# Minibinder variants against ClpS

The target was the ATP-dependent Clp protease adapter protein ClpS from Rhizobiaceae.

Target sequence: MSDDTTTTPKTVTKPKLDRPKLYKVILLNDDYTPRDFVIMVLKIVFRMSEETGYRMMLTAHKMGSCVLLVCARDIAETKAKEATDLAKDAGFPMMLTTEPEN

Starting binder (75 residues): NIEKILGVDRSSFSPEVQKAIDELVELAKRKGLPEKFYRRLKPLLQFKKPPASDEERDEILEKRLRFAKIFLLLQ

Co-folded model of the target and the binder:
């Protein structure tokens, strides 16, 4: 009874779940970039509301940095560069960086 | 009156910068934005450290004004 032998070899040893490494996108504090410019960048690049961008900026001011997003490495690096380049083009020292979440 | 809100004498800027300012103001008027919103743009037209030249100033201002226009379009 029940010798339904679906012998499929599911061929595969199931690999260990190999989740992609996630990376933090981090806003670094600086005392020179205008607050409204920081909020504008966070809204444009990260699609944040103005309220959220303000809170992220205040966190960076208070703690020295703020994690904005945790995502795949290529997305994290792209967004950090986009935001940092917008600031560089505008002549402001605002900087974003990435690091592994771990 | 716009120059007072923005705190700059725009007559010394390049024609390209003056046009960008006009376009930004026109967009803000069309969207009905209040005076306090213009005050948020004011730091973008100011320099805490003077640029090395009028040419550098105008290049930076064009980029800032283009950025501000994108921001207004998202309002």
């Amino acid at each position: 009874m029940s010798d339904d032998t679906t012998t499929t070899p599911k061929t595969v040893t199931k690999p260990k779940l190999d989740r992609p490494k996630l990376y933090k996108v981090i806003l670094l504090n600086d005392d020179y970039t205008p607050r409204d410019f920081v909020i504008m960048v966070l809204k444009i690049v990260f699609r944040m509301s103005e309220e959220t961008g303000y809170r992220m900026m205040l966190t960076a001011h208070k703690m020295g940095s703020c994690v904005l997003l945790v995502c795949a490495r290529d997305i994290a690096e792209t967004k950090a560069k986009e935001a940092t380049d917008l600031a560089k083009d505008a002549g402001f020292p605002m900087m974003l960086t990435t690091e592994p979440e771990n | 009156n716009i120059e007072k809100i923005l705190g700059v004498d725009r007559s010394s800027f390049s024609p390209e910068v003056q046009k960008a300012i006009d376009e930004l103001v026109e967009l803000a008027k069309r969207k009905g934005l209040p005076e306090k919103f213009y005050r948020r743009l004011k730091p973008l037209l100011q320099f805490k450290k003077p640029p090395a030249s009028d040419e550098e100033r105008d290049e930076i201002l064009e980029k800032r004004l283009r950025f501000a226009k994108i921001f207004l379009l998202l309002q």

All structures and outcomes reported here are computed predictions, not measurements.

## Round 1: R64K/L74K

Once R64K/L74K was made, the binder was predicted to grip the target far more loosely than the starting design. Binder R64 had hydrogen-bonded to the backbone of target A90 and packed against A90 and F92, while binder L74 had rested on target I44. The variant had no reliable pose. A charge beside hydrophobic I44 may have been costly, but the two replacements could not be separated. The starting sequence remained the working design.

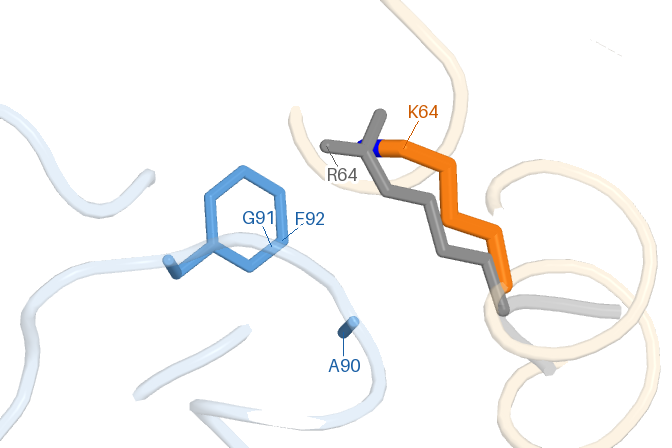
R64K, overlaid on the earlier pose near target A90, G91 and F92, with the old side chain gray, the new one orange and target residues blue. Here and below, any dashes link polar atoms that lie close in one sampled model; only those that persist from model to model count as bonds in the text.

## Round 2: R40K/F71I

Put simply, R40K/F71I made the modelled binder stick much less tightly. Binder R40 had formed salt bridges with target D36 and E50, and binder F71 had covered target M40 and K43. No dependable pose emerged, and the pair was dropped. Lysine keeps the charge but may bridge two carboxylates less well than arginine, and isoleucine offers less surface than phenylalanine.

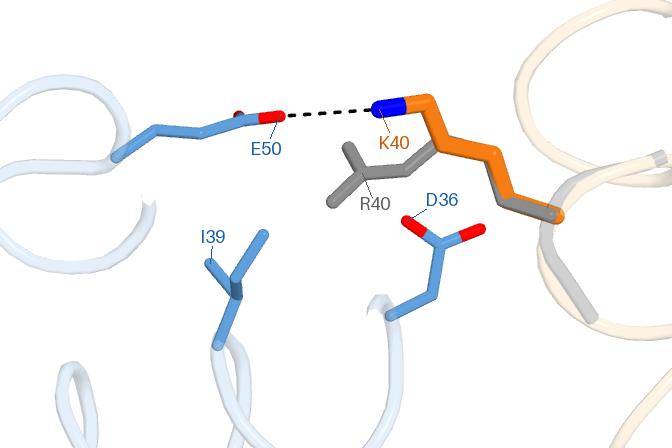
R40K beside target D36, I39 and E50.

## Round 3: K48P/R64K

With K48P/R64K, predicted affinity improved over the working design. Binder loop residue K48 had only grazed target D31 and Y32, whereas proline packed against Y32 and F92. Binder K64 kept the hydrogen bond to target A90 but lost F92. Elsewhere, binder K63 gained a salt bridge to target D89, and binder R40 lost its bridge to E50.

Proline's nonpolar ring may have suited the two aromatic residues. Lysine was evidently tolerated at position 64 here, which pointed toward L74K as the liability in round 1. Both replacements were carried forward.

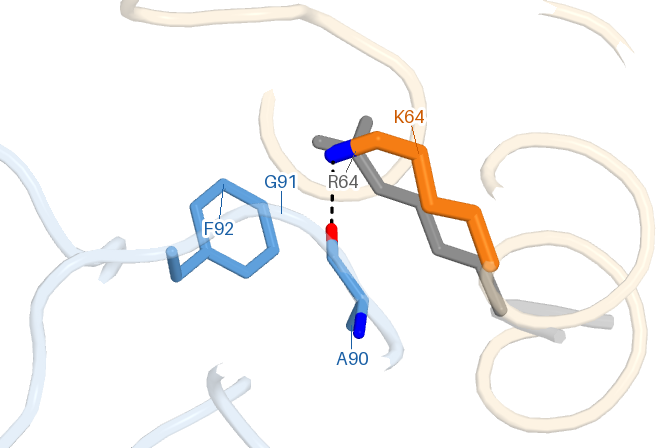
R64K beside target A90, G91 and F92.

## Round 4: K64R/F67V

The complex bearing K64R/F67V was predicted to be tighter than that of the working design. The restored binder R64 regained target F92, and V67, in the same helix, packed against target F37 and M40 as phenylalanine had. The pose shifted: binder R40 recovered its salt bridge to target E50 and binder L44 reached target M40, while the P48 contact with F92 and the K63 salt bridge disappeared.

The smaller valine may have let the helix settle differently, although arginine's return could also have contributed. This variant became the working design.

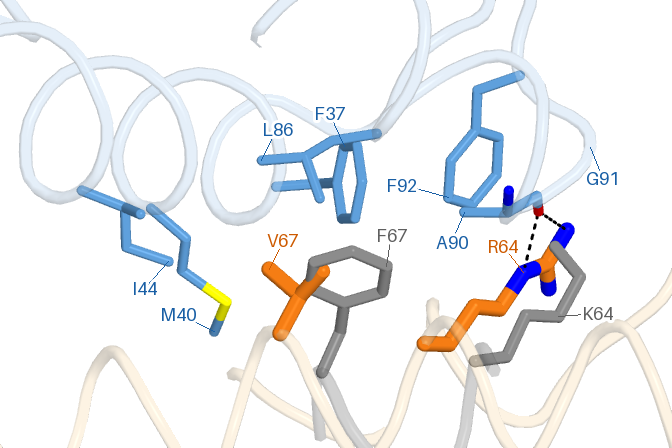
F67V and K64R among target F37, M40, I44, L86, A90 and F92.

## Round 5: E56A/F71Y

E56A/F71Y tended to leave predicted binding unchanged. Binder position 56 had no stable target contact with either side chain. Binder Y71 preserved the packing on target M40, K43 and E50, reached I44 and hydrogen-bonded to E50. Binder Q75 lost its own bond to E50, so one polar contact may simply have replaced another. The working design was kept.

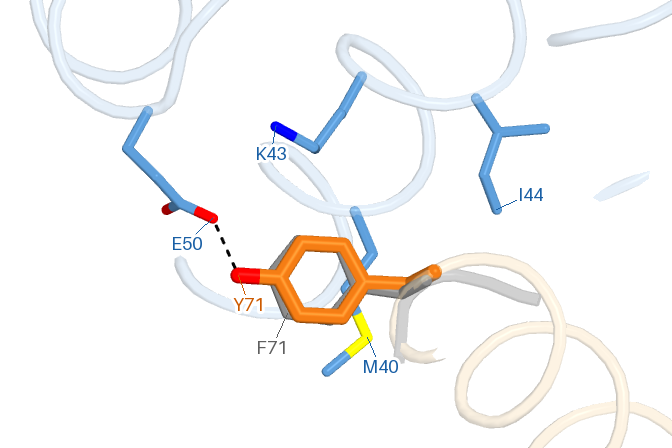
F71Y beside target M40, K43, I44 and E50.

## Round 6: I60L/K63Y/R64Y/L74I

The binder with I60L/K63Y/R64Y/L74I was a far weaker predicted hit than the working design. Binder I60, K63 and R64 had lined target D89, A90 and F92, and binder L74 had met target K43 and I44. The variant could not be placed reliably and was discarded. Two bulky tyrosines removed positive charge near acidic D89 and may have crowded that edge, but no single cause was isolated.

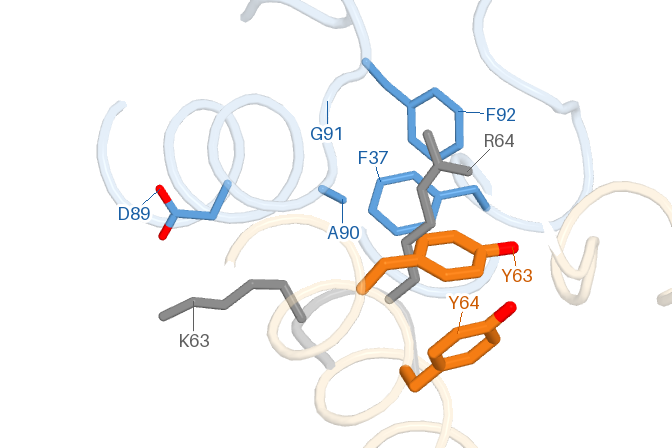
R64Y and K63Y, overlaid on the earlier pose near target F37, D89, A90 and F92.

## Round 7: R10Y/K29E/P48K/V67F

Once R10Y/K29E/P48K/V67F was introduced, the computed grip was much looser than the working design's. Binder positions 10 and 29 stayed off the interface, and K48 only brushed target D31 and Y32. Binder F67 added target V41, I44 and L86 to valine's contacts, but binder A68 lost target M40 and binder L74 lost target K43 and I44.

The large ring may have gained its contacts at its neighbors' expense. That reading agreed with round 4, though the other replacements could have mattered. None was kept.

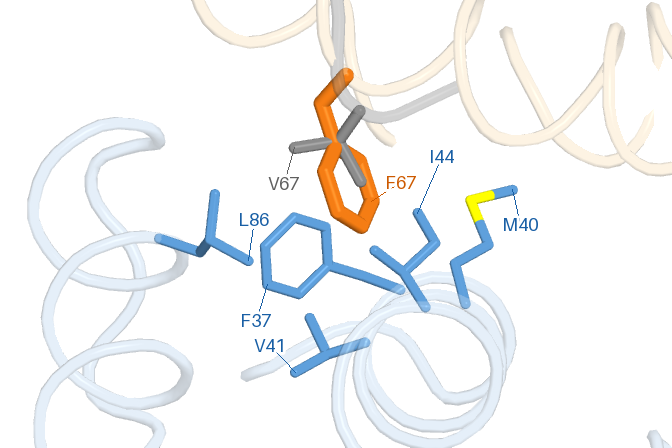
V67F among target F37, M40, V41, I44 and L86.

## Round 8: S11A/F71Y

In short, S11A/F71Y left the modelled binder sticking about as before. Binder loop position 11 made no lasting target contact. Binder Y71 again added packing on target I44 and a hydrogen bond to E50. This time the Q75 bond was not lost, so the exchange seen in round 5 could not fully explain the lack of gain. The working design stood.

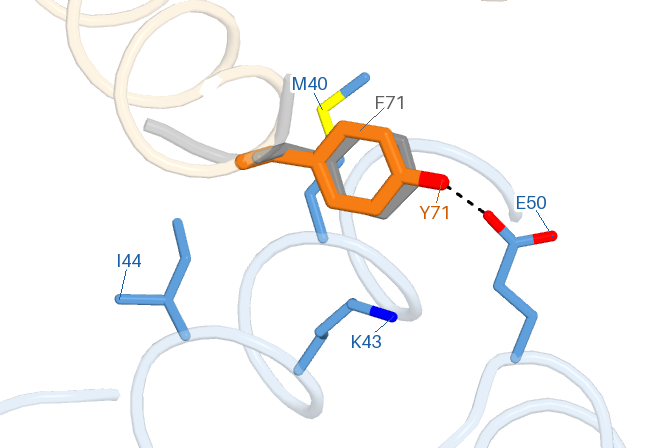
F71Y near target M40, K43, I44 and E50.

## Round 9: R40H/L44W

With R40H/L44W, predicted affinity fell sharply against the working design. Binder R40 had paired with target D36 and E50, and binder L44, one helical turn away, had packed against target F37 and M40. The variant lacked a credible pose and was set aside. Histidine is short and mostly uncharged, and tryptophan may have been too large for leucine's space.

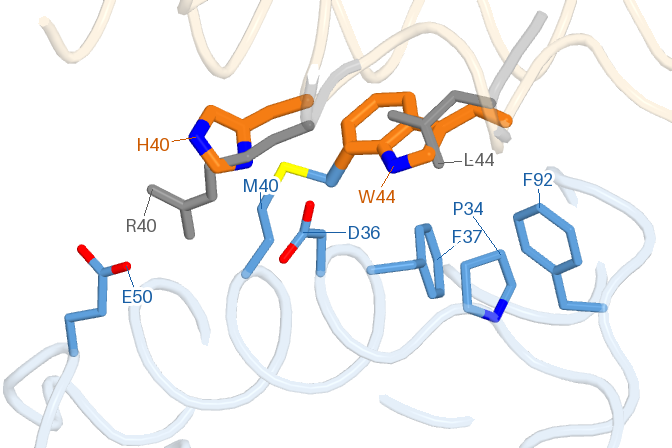
L44W and R40H among target P34, D36, F37, M40, E50 and F92.

## Round 10: R40M/I60A

The complex bearing R40M/I60A was expected to be far looser than that of the working design. No trustworthy pose was obtained. Methionine could not reproduce the salt bridges from binder R40 to target D36 and E50, and alanine offered less nonpolar surface where binder I60 had met target A90. Either loss may have contributed, and neither replacement was retained.

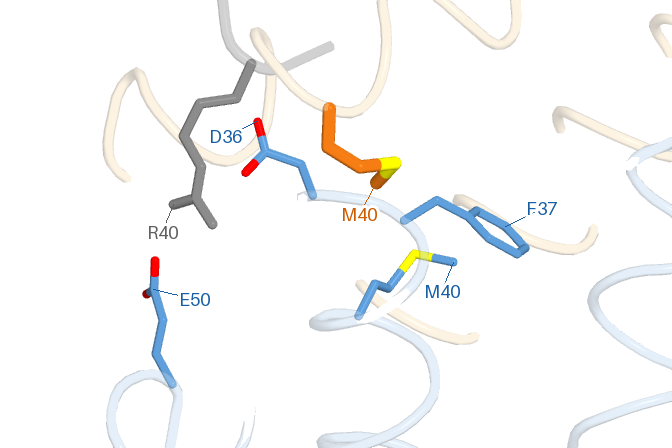
R40M beside target D36, F37, M40 and E50.

## Round 11: R40L/L44R/R64A/L74I

R40L/L44R/R64A/L74I tended to worsen predicted binding greatly. The set removed both the binder arginine that paired with target D36 and E50 and the one that bonded to target A90. It also put a charge where binder L44 had met target F37 and M40, and reshaped the side chain facing target I44. With no reliable pose, these effects could not be ranked. The variant was dropped.

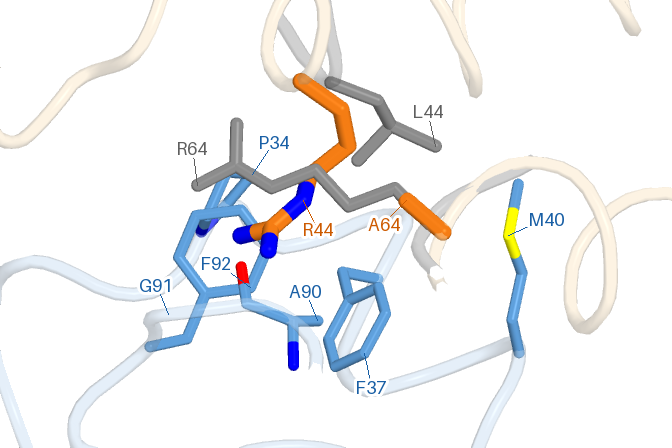
L44R and R64A, overlaid on the earlier pose near target P34, F37, M40, A90 and F92.

## Round 12: I60Y/L74Y

The binder with I60Y/L74Y was a much weaker computed hit than the working design. Binder Y60 lost isoleucine's contact with target A90, and Y74 kept target I44 but lost K43. Binder A68 also parted from target M40, and binder F71 and Q75 from target E50. Large rings at both ends of this helical stretch may have disturbed its seating. The pair was not kept.

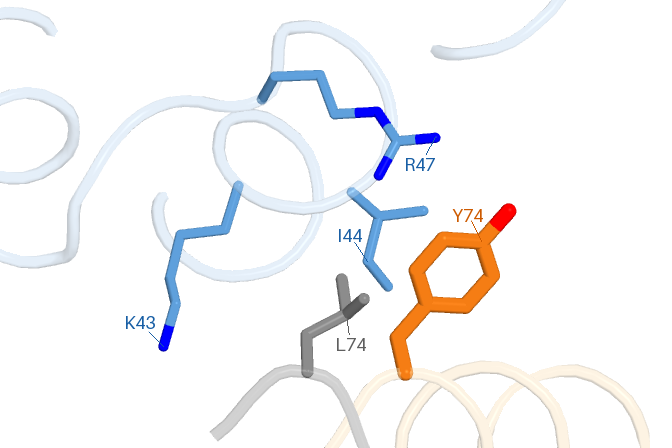
L74Y beside target K43, I44 and R47.

## Round 13: L44R/I60Y

Once L44R/I60Y was made, the binder was expected to hold the target far more loosely than the working design did. Its placement was unresolved. Arginine at binder position 44 was probably a poor match for nonpolar target F37 and M40, and tyrosine at position 60 had already failed to keep the target A90 contact in round 12. The working design was unchanged.

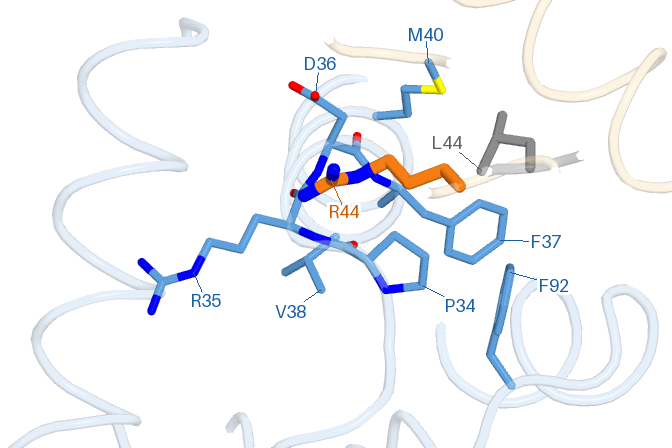
L44R, overlaid on the earlier pose near target P34, D36, F37, M40 and F92.

## Round 14: L41T/R64K/F71Y/L74V

Put simply, L41T/R64K/F71Y/L74V made the modelled binder stick far less tightly. Binder position 41 still only skimmed target M40. Binder K64 lost target F92, V74 lost target K43, and Y71 hydrogen-bonded to K43 instead of contacting E50. Binder V67 left target F37 and M40 for L86, and binder I60 lost A90.

New contacts from binder L44 to target A90 and from P48 to F92 apparently did not compensate. Since R64K and F71Y had each been tolerated before, suspicion fell on L41T, L74V or the combination. The set was discarded.

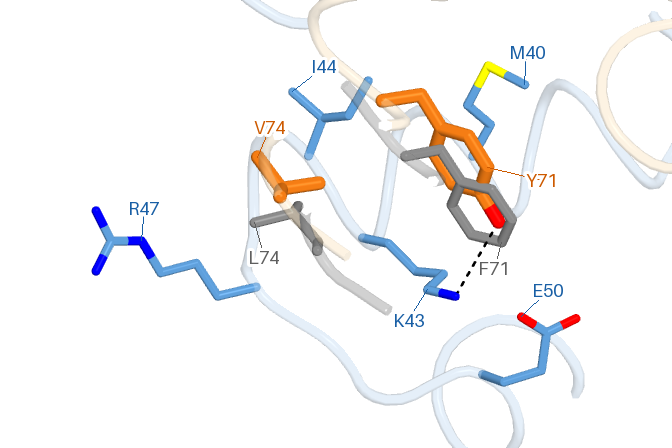
F71Y and L74V beside target M40, K43, I44, R47 and E50.

## Round 15: R64N/A68E

With R64N/A68E, computed affinity dropped far below that of the working design. No convincing pose was found. Asparagine was probably too short to reproduce the reach of binder R64 to target A90 and F92, and glutamate placed a charge where binder A68 had packed against target M40. Neither was carried forward.

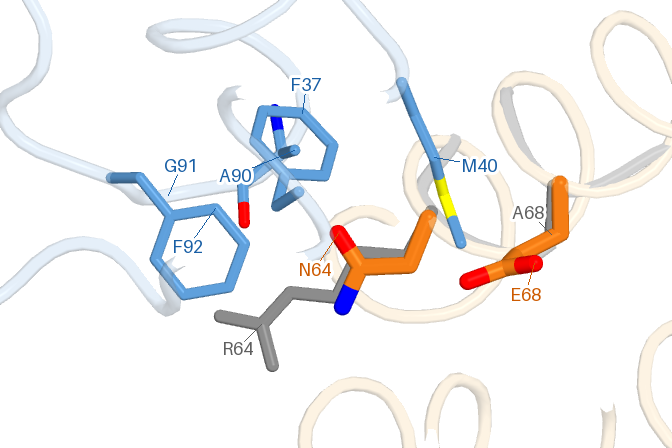
R64N and A68E, overlaid on the earlier pose near target F37, M40, A90 and F92.

## Round 16: P43N/L44V/R64Q/Q75E

The complex bearing P43N/L44V/R64Q/Q75E was predicted to be much looser than that of the working design. Binder P43 and L44 had covered target P34, F37 and M40, binder R64 had bonded to target A90, and terminal Q75 had bonded to target K43 and E50. The variant had no dependable pose and was dropped. Reduced nonpolar packing, loss of the arginine and repulsion from E50 were all plausible causes.

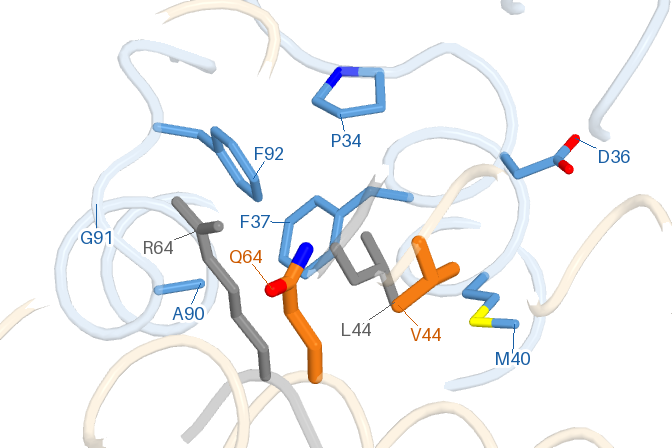
R64Q and L44V among target P34, F37, M40, A90 and F92.

## Round 17: L44F/I60L

L44F/I60L tended to weaken predicted binding severely. Binder F44 kept target F37 and M40 and added D36, while L60 still touched target A90. The losses lay farther away: binder A68 left target M40, and binder F71 and Q75 left target E50. Even these hydrophobic replacements may have altered how the two helices sat, suggesting that shape mattered as well as polarity. The working design was retained.

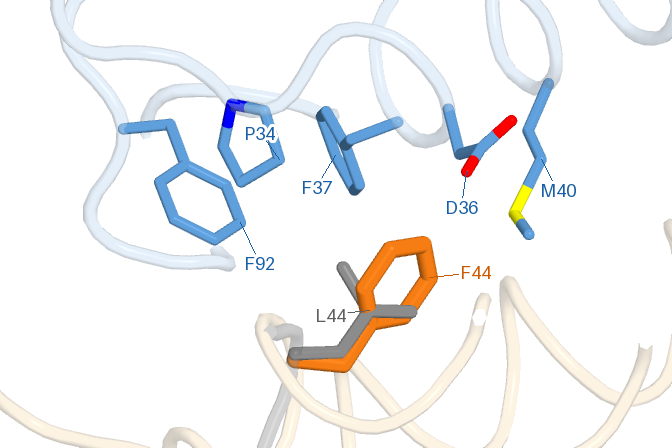
L44F among target P34, D36, F37, M40 and F92.

## Round 18: E3D/L24V/P48K/F71Y

The binder with E3D/L24V/P48K/F71Y was a stronger predicted hit than the working design. Binder positions 3 and 24 lay off the interface, and K48 lightly touched target Y32. Binder Y71 kept phenylalanine's packing and hydrogen-bonded to target E50, while binder L44 gained target P34. Binder V67 and A68 lost target M40, and Q75 lost its bond to E50.

These contacts did not clearly explain the gain, particularly as F71Y had twice been part of neutral pairs. All four replacements were carried forward.

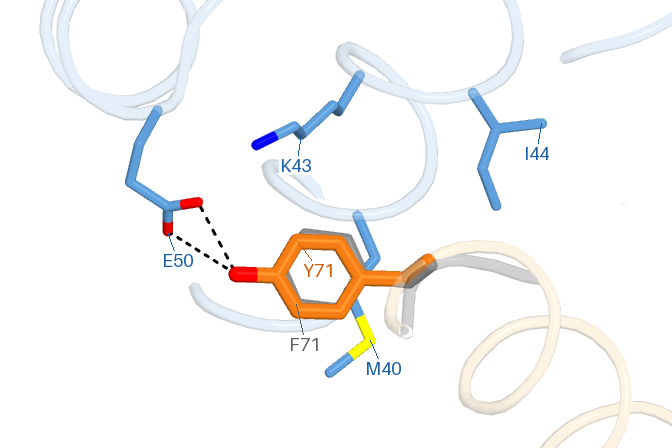
F71Y among target M40, K43, I44 and E50.

## Overall best design

The round 18 variant was the best overall, with a confidently modelled interface and far better predicted binding than the start. Its net replacements were E3D/L24V/F67V/F71Y, since positions 48 and 64 had reverted.

Final binder: NIDKILGVDRSSFSPEVQKAIDEVVELAKRKGLPEKFYRRLKPLLQFKKPPASDEERDEILEKRLRVAKIYLLLQ

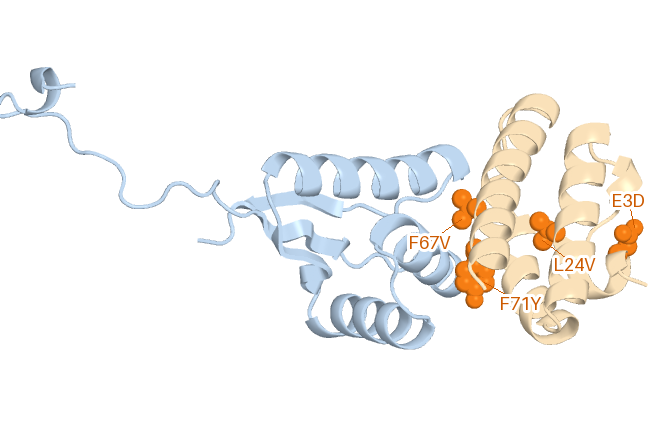
The whole final complex, with the target pale blue, the binder pale orange and side chains differing from the start as orange spheres.

## What the predictions favored

The predictions favored a nonpolar center flanked by two arginines. Binder R40 bridged target D36 and E50, and every variant replacing it lost a reliable pose. Binder R64 bonded to the target A90 backbone and packed against F92. Lysine was tolerated there in one setting, whereas no variant with an uncharged replacement was.

Between them, target P34, F37, M40 and I44 were best matched by modest hydrophobic side chains: binder P43, L44, V67, I70 and L74, supported by binder F37 on target M40. Binder I60 and K63 covered target A90 and D89. At the opposite edge, target M40, K43 and E50 accepted phenylalanine or tyrosine at binder position 71, with Q75 bonding to K43.

The predictions disfavored variants that removed the positive charge at binder position 40 or 64, put charges against the hydrophobic patch, or placed large rings at 44, 60, 67 or 74. Even conservative changes to L44, I60 and L74 appeared only in much weaker predicted binders. Because replacements were always made in groups, these preferences remained inferences.